The target is a metal-binding protein from Gammaproteobacteria.

Target sequence: MESVHGHNVLNLVKEQESALTRDALLVAISEQFGDTARYHTCSARDLTAEELIDQFVEKGKLVEAEGSIQYKGCNCHCH

Starting nanobody, numbered sequentially along the chain: QVQLQESGGGLVQAGGSLRLSCAASGNTSSILRTGWYRQAPGKERELVASIFVLNITTYADSVKGRFTISRDNAKNTVYLQMNSLKPEDTAVYYCAASTLAFLAREAGREELYDYWGQGTQVTVSS

Computed backbone of the complex, before any changes:
């Protein structure tokens, strides 16, 4: 099974436009890509969906506040 | 504290089209999934289509390729476009909304939907 590039997840969240709880986002990612999918970015590989979200929040691509996650945008230094 | 109101039902000849609307009011930001159900006379109510966050959609096998569910967030409205209608599509169509997150395989479980419209009749004549 091929690894899913994290930009696929970011694009889905971007189109949502409104905040989602972490649980709702994880259910939606699992529905879209499958329960056993693995994810990668330019700087990381073999991530679970939860680890991918954690990295996006850490890097400022998603904002997690008050029980919700929202698309923030790319502050990319990905080569 | 969500209210749902269906519209767009009516009488149509077989092969025709209708678009149903489900307008939501109240605390609409809490809605995670909206579904269309239908109930024909003497039959159990069944899920026709649902739309979840991230525009994830599901359809009953009997309507795939003919029906399309969509959402207009600016209007807080979910649509069901019904094409190539058949007499067996005759039913009362209900809009339902849930504030819970669950996978599509659970979307037909009526107990997961907290809010229901009053229904709109669709009648397809041969």
């Amino acid at each position: 099974m091929e690894s899913v590039h994290g930009h696929n997840v970011l694009n889905l969240v971007k189109e949502q436009e409104s905040a989602l709880t972490r649980d709702a986002l994880l259910v939606a990612i699992s529905e879209q890509f499958g329960d056993t999918a693995r994810y990668h970015t330019c700087s990381a590989r073999d991530l679970t969906a939860e680890e991918l979200i954690d990295q996006f929040v850490e890097k400022g691509k998603l904002v997690e506040a008050e029980g919700s996650i929202q698309y923030k945008g790319c502050n990319c230094h990905c080569h | 504290q969500v209210q749902l109101q269906e519209s767009g039902g009516g009488l149509v000849q077989a092969g025709g089209s209708l678009r149903l609307s489900c307008a939501a009011s109240g605390n609409t930001s809490s809605i995670l999934r909206t579904g269309w159900y239908r109930q024909a006379p003497g039959k159990e109510r069944e899920l026709v289509a649902s739309i979840f966050v991230l525009n994830i959609t599901t359809y009953a096998d009997s309507v795939k390729g003919r029906f399309t569910i969509s959402r207009d967030n600016a209007k807080n409205t979910v649509y069901l476009q019904m094409n190539s209608l058949k007499p067996e599509d005759t039913a009362v169509y209900y809009c339902a909304a849930s504030t819970l997150a669950f996978l599509a395989r659970e979307a037909g479980r009526e107990e997961l939907y907290d809010y229901w419209g009053q229904g709109t009749q669709v009648t397809v004549s041969s």

All structures and changes in binding described here are a computer model's predictions, not experimental observations.

What happens with Val53→Tyr in the binder's CDR2, where the valine rests against the target's Leu20?

The variant is predicted to bind far worse, and the model cannot place it on the target with confidence. A rigid phenol ring is probably too bulky for the space beside Leu20. The starting design remains the running best.

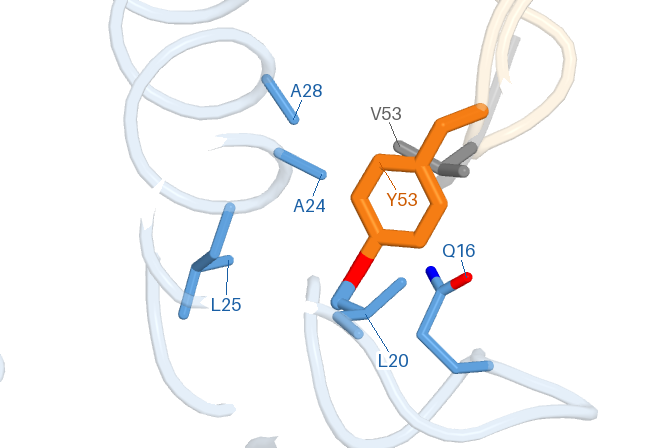
Val53→Tyr near the target's Gln16, Leu20 and Ala24, with the old side chain gray, the new one orange and target residues blue. These views use one predicted model apiece and draw its polar contacts as dashes; some don't hold up in repeat predictions, and the text doesn't count them.

How does the binder fare with Leu32→Ile in CDR1 and Phe52→Gln in CDR2, where the leucine touches the target's Ala24 and the phenylalanine covers its Val27 and Ala28?

It is much less likely to bind, by the model, and has no reliable pose. A polar amide may be a poor cover for this nonpolar helical surface, though the isoleucine could share the blame.

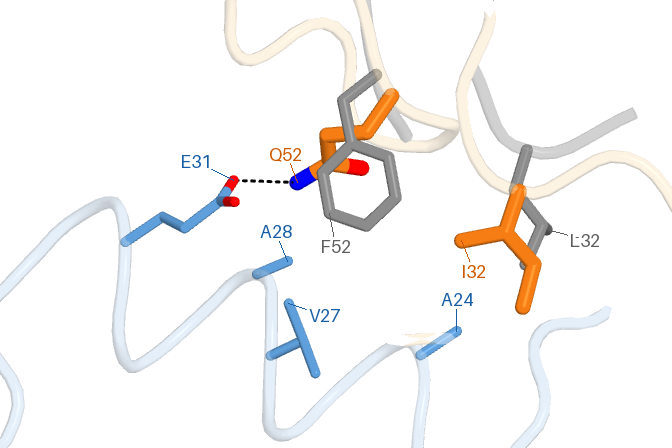
Phe52→Gln and Leu32→Ile beside the target's Ala24, Val27 and Ala28.

What about Leu54→Lys in CDR2 with Leu103→Met in CDR3? Leu54 touches the target's Leu12, Gln16, Leu20 and Ala28 and makes a backbone hydrogen bond to Gln16, while Leu103 meets the target's Val27 and Glu31.

The pair is expected to help and becomes the running best. Lys54 keeps only the Gln16 interactions but adds a salt bridge to the target's Glu17. Met103 lies against the target's Ser30 and Glu31, and the binder's Phe52 now reaches Ala24 too. The charge pairing is a plausible source of the gain, but neither mutation is tested alone.

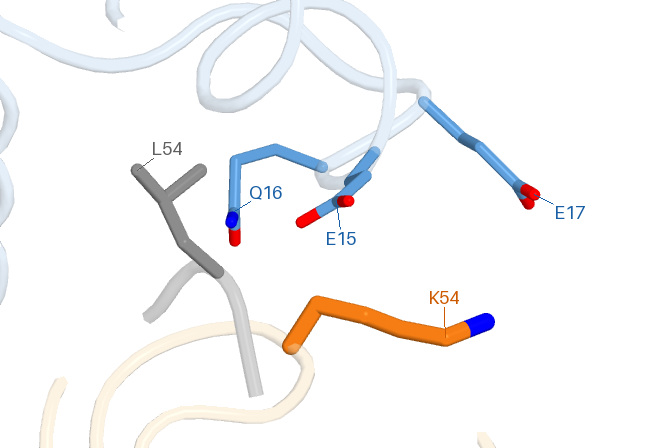
Leu54→Lys by the target's Glu15, Gln16 and Glu17, with the old binder laid onto the new pose.

What comes of Phe52→Leu and Val53→Ile, at positions that touch the target's Ala24, Val27 and Ala28, and its Leu20, respectively?

This is a poorer predicted binder and is set aside. Ile53 adds contact with the target's Gln16, but Leu52 loses Ala24. The binder's Arg33 gains a salt bridge to the target's Glu31, while its Ala104 trades a backbone hydrogen bond to that glutamate for simple contact. Leucine may cover the helix less fully than the ring does.

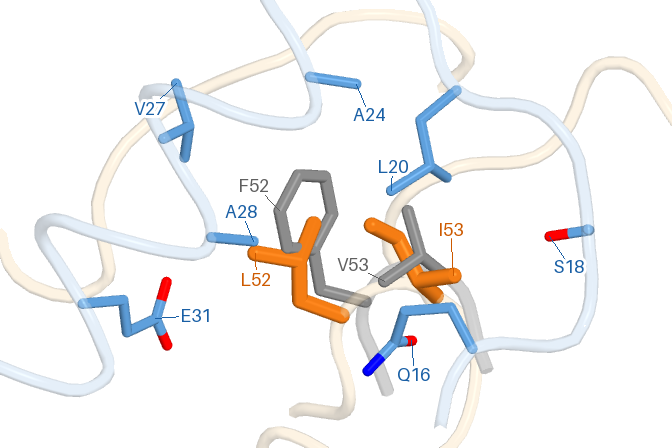
Phe52→Leu and Val53→Ile among the target's Gln16, Leu20, Ala24 and Val27.

How do Lys54→Tyr and Ala101→Val in CDR3 turn out, given that the lysine engages the target's Gln16 and Glu17 and the alanine sits against its Ala24 and Val27?

They are expected to hurt. Tyr54 keeps the Gln16 interactions and spreads over the target's Leu12, Leu20, Ala24, Leu25 and Ala28, and Val101 adds Asp23. However, the Glu17 salt bridge disappears and the binder's Leu32 leaves Ala24. The broader contact apparently does not make up for these losses.

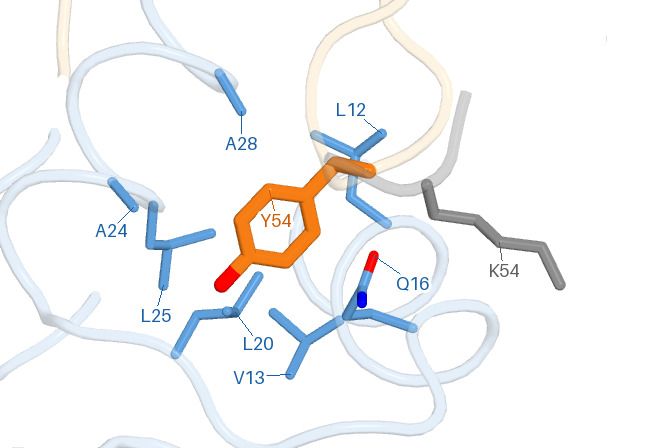
Lys54→Tyr near the target's Leu12, Gln16, Leu20 and Leu25, with the old binder laid onto the new pose.

What follows from Val53→Leu, beside the target's Leu20, together with Ala104→Ser in CDR3, where the backbone hydrogen-bonds to the target's Glu31?

The design is predicted to bind better, so both mutations are carried forward. Leu53 reaches the target's Gln16 as well as Leu20. Ser104 keeps the backbone bond and also hydrogen-bonds to Glu31 through its hydroxyl. Either small extension could account for the gain.

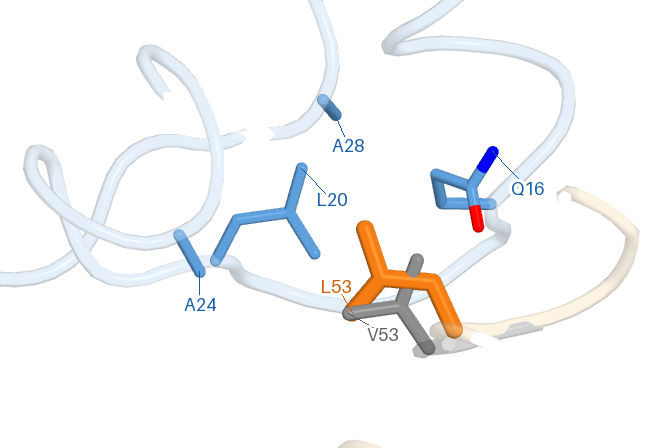
Val53→Leu near the target's Gln16, Leu20 and Ala24.

What is the effect of Phe102→Asp and Ser104→Asp in CDR3, where the phenylalanine only grazes the target's Val27 and the serine hydrogen-bonds to its Glu31?

The result is a far poorer predicted binder, with no dependable placement. Both mutations bring negative charge toward a helix that already carries Glu31, but this step alone cannot separate their effects.

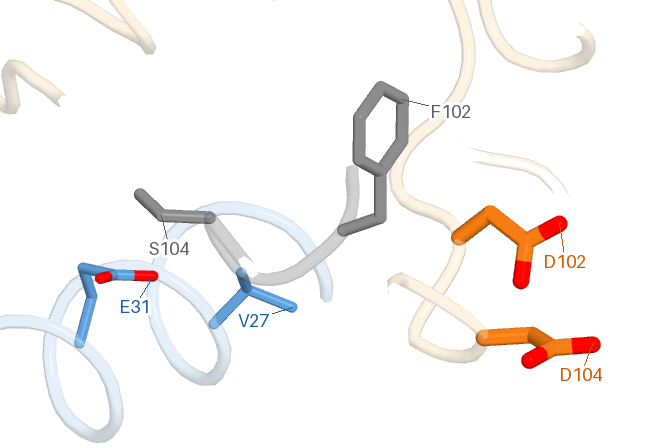
Ser104→Asp and Phe102→Asp near the target's Val27 and Glu31, with the variant laid onto the earlier design's pose.

And Ser104→Asp alone, replacing the hydroxyl that bonds to the target's Glu31?

Predicted binding is about the same, and the running best keeps its serine. Asp104 holds the backbone bond and touches Glu31, despite their like charges. This points to Phe102→Asp, alone or in combination, as the trouble in the previous step. Phe102 may support the loop's shape, since its slight target contact explains little.

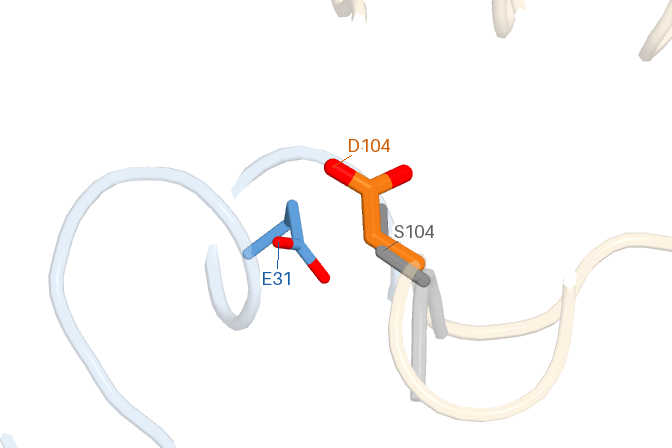
Ser104→Asp next to the target's Glu31.

What if the same serine, hydrogen-bonded to the target's Glu31, undergoes Ser104→Leu?

This is expected to hurt a great deal. The backbone bond survives and the binder's Arg33 gains a salt bridge to Glu31, but Leu104 now lies against the glutamate and the binder's Met103 loses touch with it. As alanine, serine and aspartate are all accommodated, greasy bulk beside the carboxylate is the likely problem.

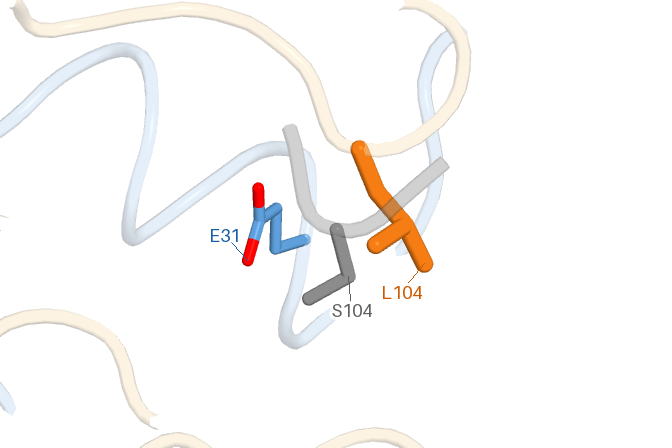
Ser104→Leu next to the target's Glu31.

What does the model make of Leu32→Phe and Phe52→Leu, which swap two residues that both touch the target's Ala24, with Phe52 also covering Val27 and Ala28?

It predicts much worse binding. Phe32 still meets Ala24, but Leu52 leaves that patch for the target's Glu31, and the binder's Lys54 no longer rests against Gln16. A ring at 32 seems unable to stand in for one at 52.

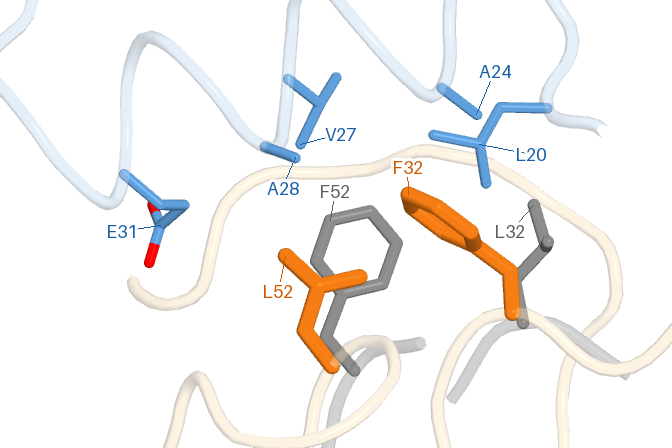
Phe52→Leu and Leu32→Phe around the target's Ala24, Val27, Ala28 and Glu31.

How about Phe52→Tyr and Phe102→Trp, where the first ring covers the target's Ala24, Val27 and Ala28 and the second just brushes Val27?

The variant is less likely to bind, by the model. Tyr52 stays over Val27 and Ala28 and replaces its nonpolar contact with Ala24 by a hydrogen bond to that residue's backbone. Trp102 remains marginal to the interface. Burying a hydroxyl may cost more than the bond returns, or the indole may disturb CDR3.

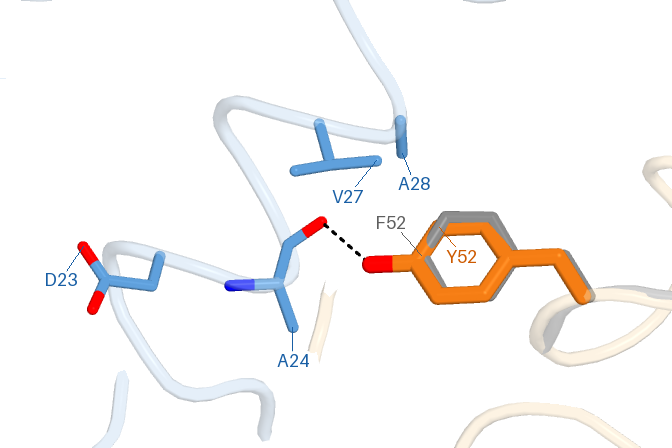
Phe52→Tyr over the target's Ala24, Val27 and Ala28.

Where does Leu53→Tyr lead, now that the binder's leucine touches the target's Gln16 and Leu20?

It leads to a far poorer predicted binder whose position on the target is uncertain. This repeats the result of the first step in a different background, strengthening the inference that the site has room for an aliphatic side chain but not for tyrosine.

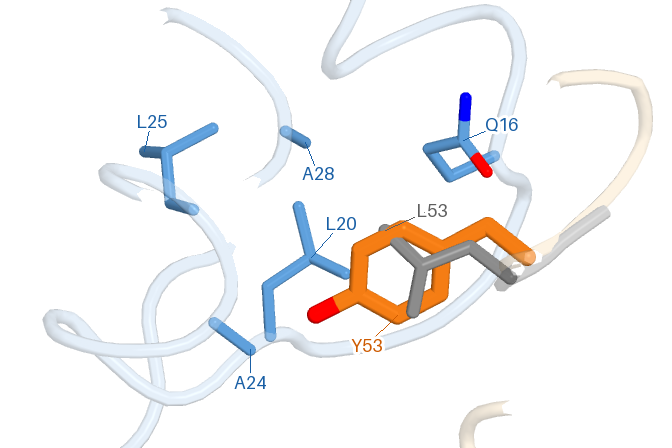
Leu53→Tyr near the target's Gln16, Leu20 and Ala24.

What happens with Ile56→Val in CDR2 and Arg105→Tyr in CDR3, where the isoleucine touches the target's Ala28 and Glu31 and the arginine forms a salt bridge with its Asp35?

The pair is predicted to bind worse. Val56 keeps Glu31 but loses Ala28, and Tyr105 finds no lasting partner. The binder's Lys54 gains a hydrogen bond to the backbone of the target's Glu15. The shorter reach at 56 and the missing salt bridge could each contribute.

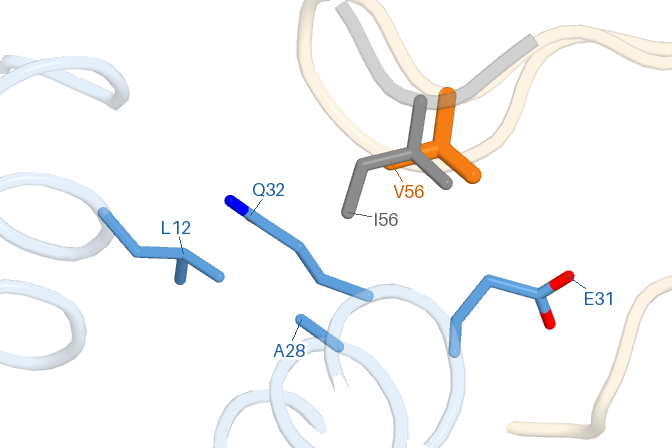
Ile56→Val near the target's Ala28, Glu31 and Gln32.

What does Ile56→Gln do at that same site against the target's Ala28 and Glu31?

It is expected to help, and it joins the running best. Gln56 keeps both contacts and adds a hydrogen bond to the backbone of Ala28. This lone mutation earns the credit, probably because glutamine is long enough to lie along the helix and ends in an amide that can bond to it.

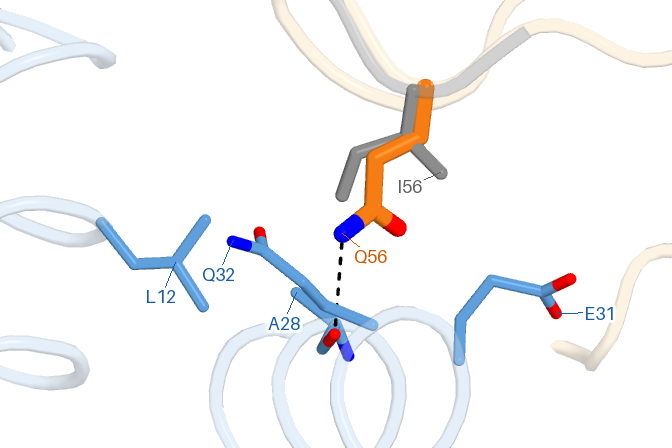
Ile56→Gln near the target's Ala28, Glu31 and Gln32.

How does the design respond to Phe52→Trp, over the target's Ala24, Val27 and Ala28, with Ser104→Tyr at the hydrogen bonds to its Glu31?

It becomes far less likely to bind, by the model, which settles on no trustworthy arrangement. Tyr104 may repeat the bulk problem seen with leucine, so the effect of tryptophan at 52 remains unclear.

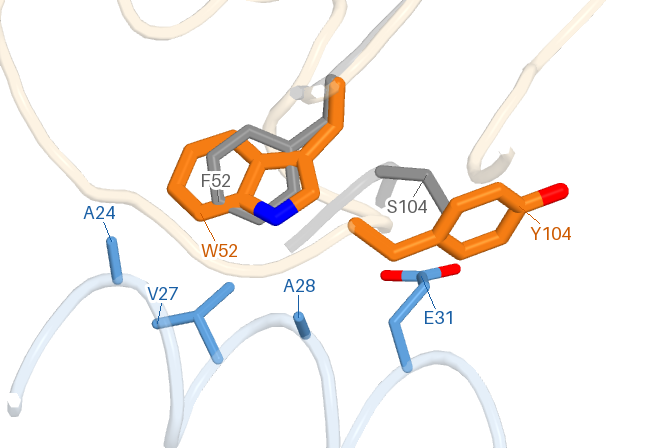
Phe52→Trp and Ser104→Tyr by the target's Ala24, Val27, Ala28 and Glu31, with the variant laid onto the earlier design's pose.

What about Phe52→Ile and Ala101→Asn, whose original side chains share the target's Ala24 and Val27?

Predicted binding is much worse, and the complex cannot be modelled confidently. Removing the flat ring while bringing in a polar amide probably spoils the fit to this nonpolar patch.

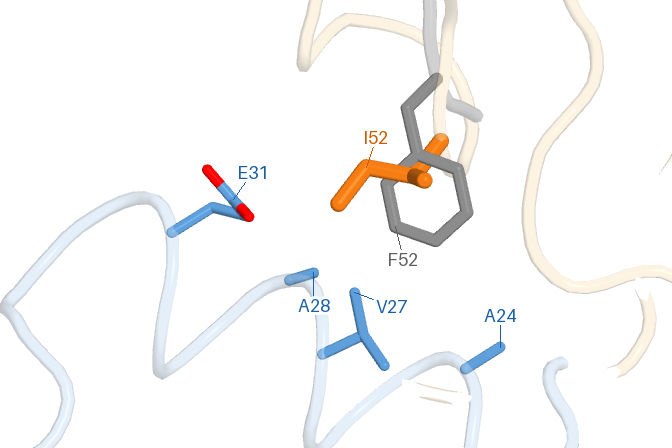
Phe52→Ile near the target's Ala24, Val27 and Ala28.

How do Phe52→Leu and Ala101→Ile fare, at the same positions against the target's Ala24 and Val27?

They too are expected to hurt badly, and no convincing pose emerges. Both side chains are hydrophobic, which suggests that shape matters as well. Isoleucine may crowd a spot that suits alanine, while leucine may leave the phenylalanine's space partly empty.

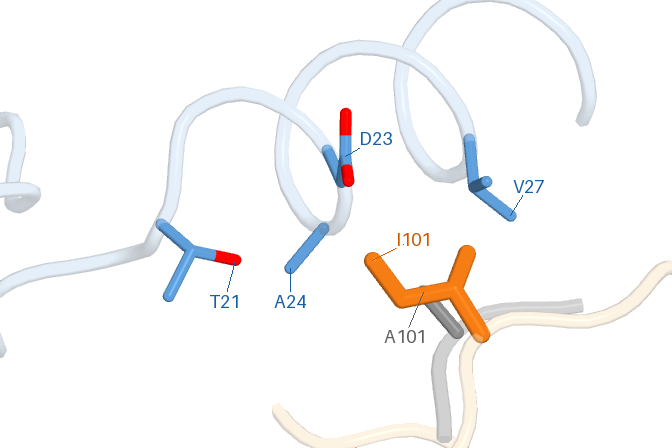
Ala101→Ile near the target's Asp23, Ala24 and Val27, with the variant laid onto the earlier design's pose.

What results from Leu53→Glu and Phe102→Leu, where Leu53 meets the target's Gln16 and Leu20 and Phe102 scarcely reaches its Val27?

The variant is a much poorer predicted binder, again without a reliable placement. A carboxylate is likely to be unwelcome against Leu20, and losing the ring at 102 may add to the damage.

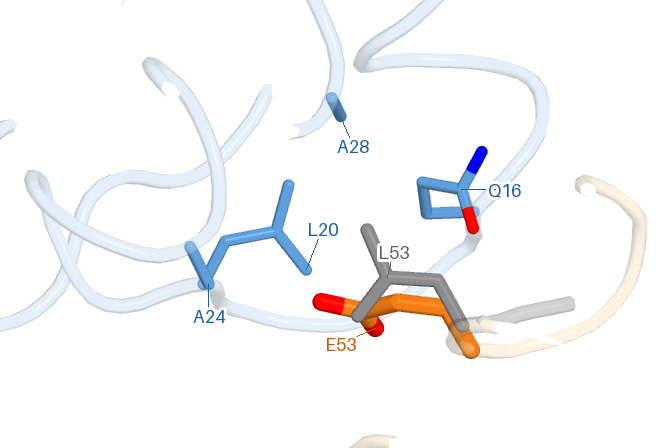
Leu53→Glu near the target's Gln16 and Leu20, with the variant laid onto the earlier design's pose.

What if Lys54→Leu and Met103→Leu restore the starting residues, where the lysine engages the target's Gln16 and Glu17 and the methionine touches its Ser30 and Glu31?

The design is predicted to bind far worse. Leu54 touches the target's Leu12, Gln16 and Ala28 but cannot form the salt bridge, and Leu103 adds Val27. The binder's Gln56 gains a hydrogen bond to the target's Gln32, yet its Leu32 and Phe52 lose Ala24 and its Leu53 loses Gln16. The lysine and methionine, as a pair, seem to help seat their neighbors.

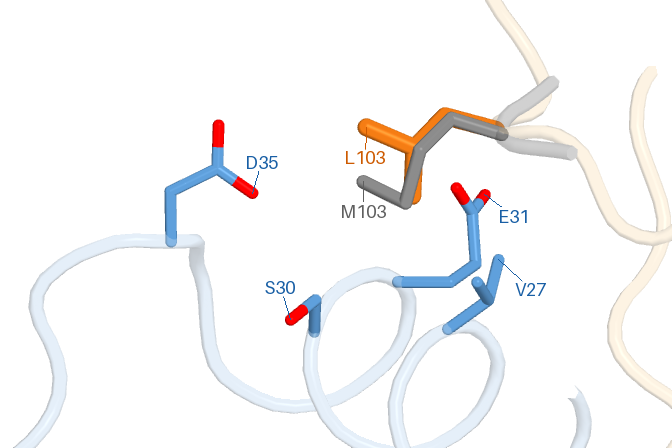
Met103→Leu near the target's Val27, Ser30 and Glu31.

The best design overall carries Val53→Leu, Leu54→Lys, Ile56→Gln, Leu103→Met and Ala104→Ser. It is predicted to bind far better than the start, with a confidently modelled interface.

Final sequence: QVQLQESGGGLVQAGGSLRLSCAASGNTSSILRTGWYRQAPGKERELVASIFLKNQTTYADSVKGRFTISRDNAKNTVYLQMNSLKPEDTAVYYCAASTLAFMSREAGREELYDYWGQGTQVTVSS

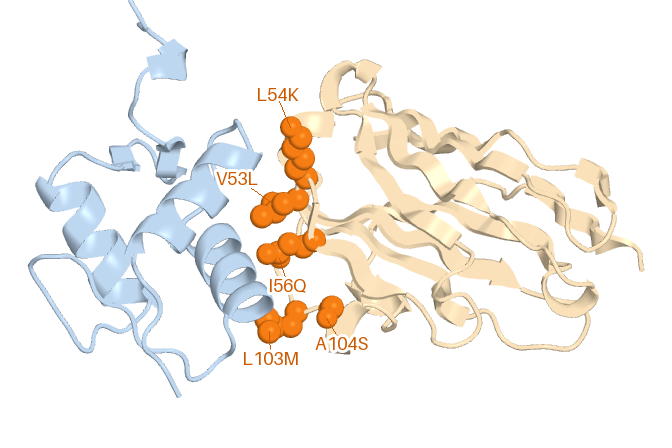
The final complex, with the target pale blue, the binder pale orange and the side chains that differ from the start as orange spheres.

So what does this target want from a binder?

The predictions favor a close nonpolar fit over the target's helical Ala24, Val27 and Ala28, supplied by the binder's Phe52, Leu32 and small Ala101. Every variant lacking Phe52 is a poorer predicted binder, although each carries a second mutation. Beside the target's Leu20, position 53 suits an aliphatic residue such as leucine.

Around that patch, the model favors polar partners: Lys54 for the target's Gln16 and Glu17, Gln56 for the backbone of Ala28, and Arg105 for Asp35. At the target's Glu31, it prefers flexible Met103 and a small residue at 104, such as serine, with the backbone hydrogen bond intact. Of the mutations kept, only Ile56→Gln shows its predicted benefit in isolation.

The clearest things to avoid are tyrosine at 53 and leucine at 104. Paired mutations also argue against charge at 53, larger residues at 101 and replacing Phe102. Extra contact is no guarantee of better predicted binding, especially when it comes at the cost of a salt bridge or the fit around Ala24.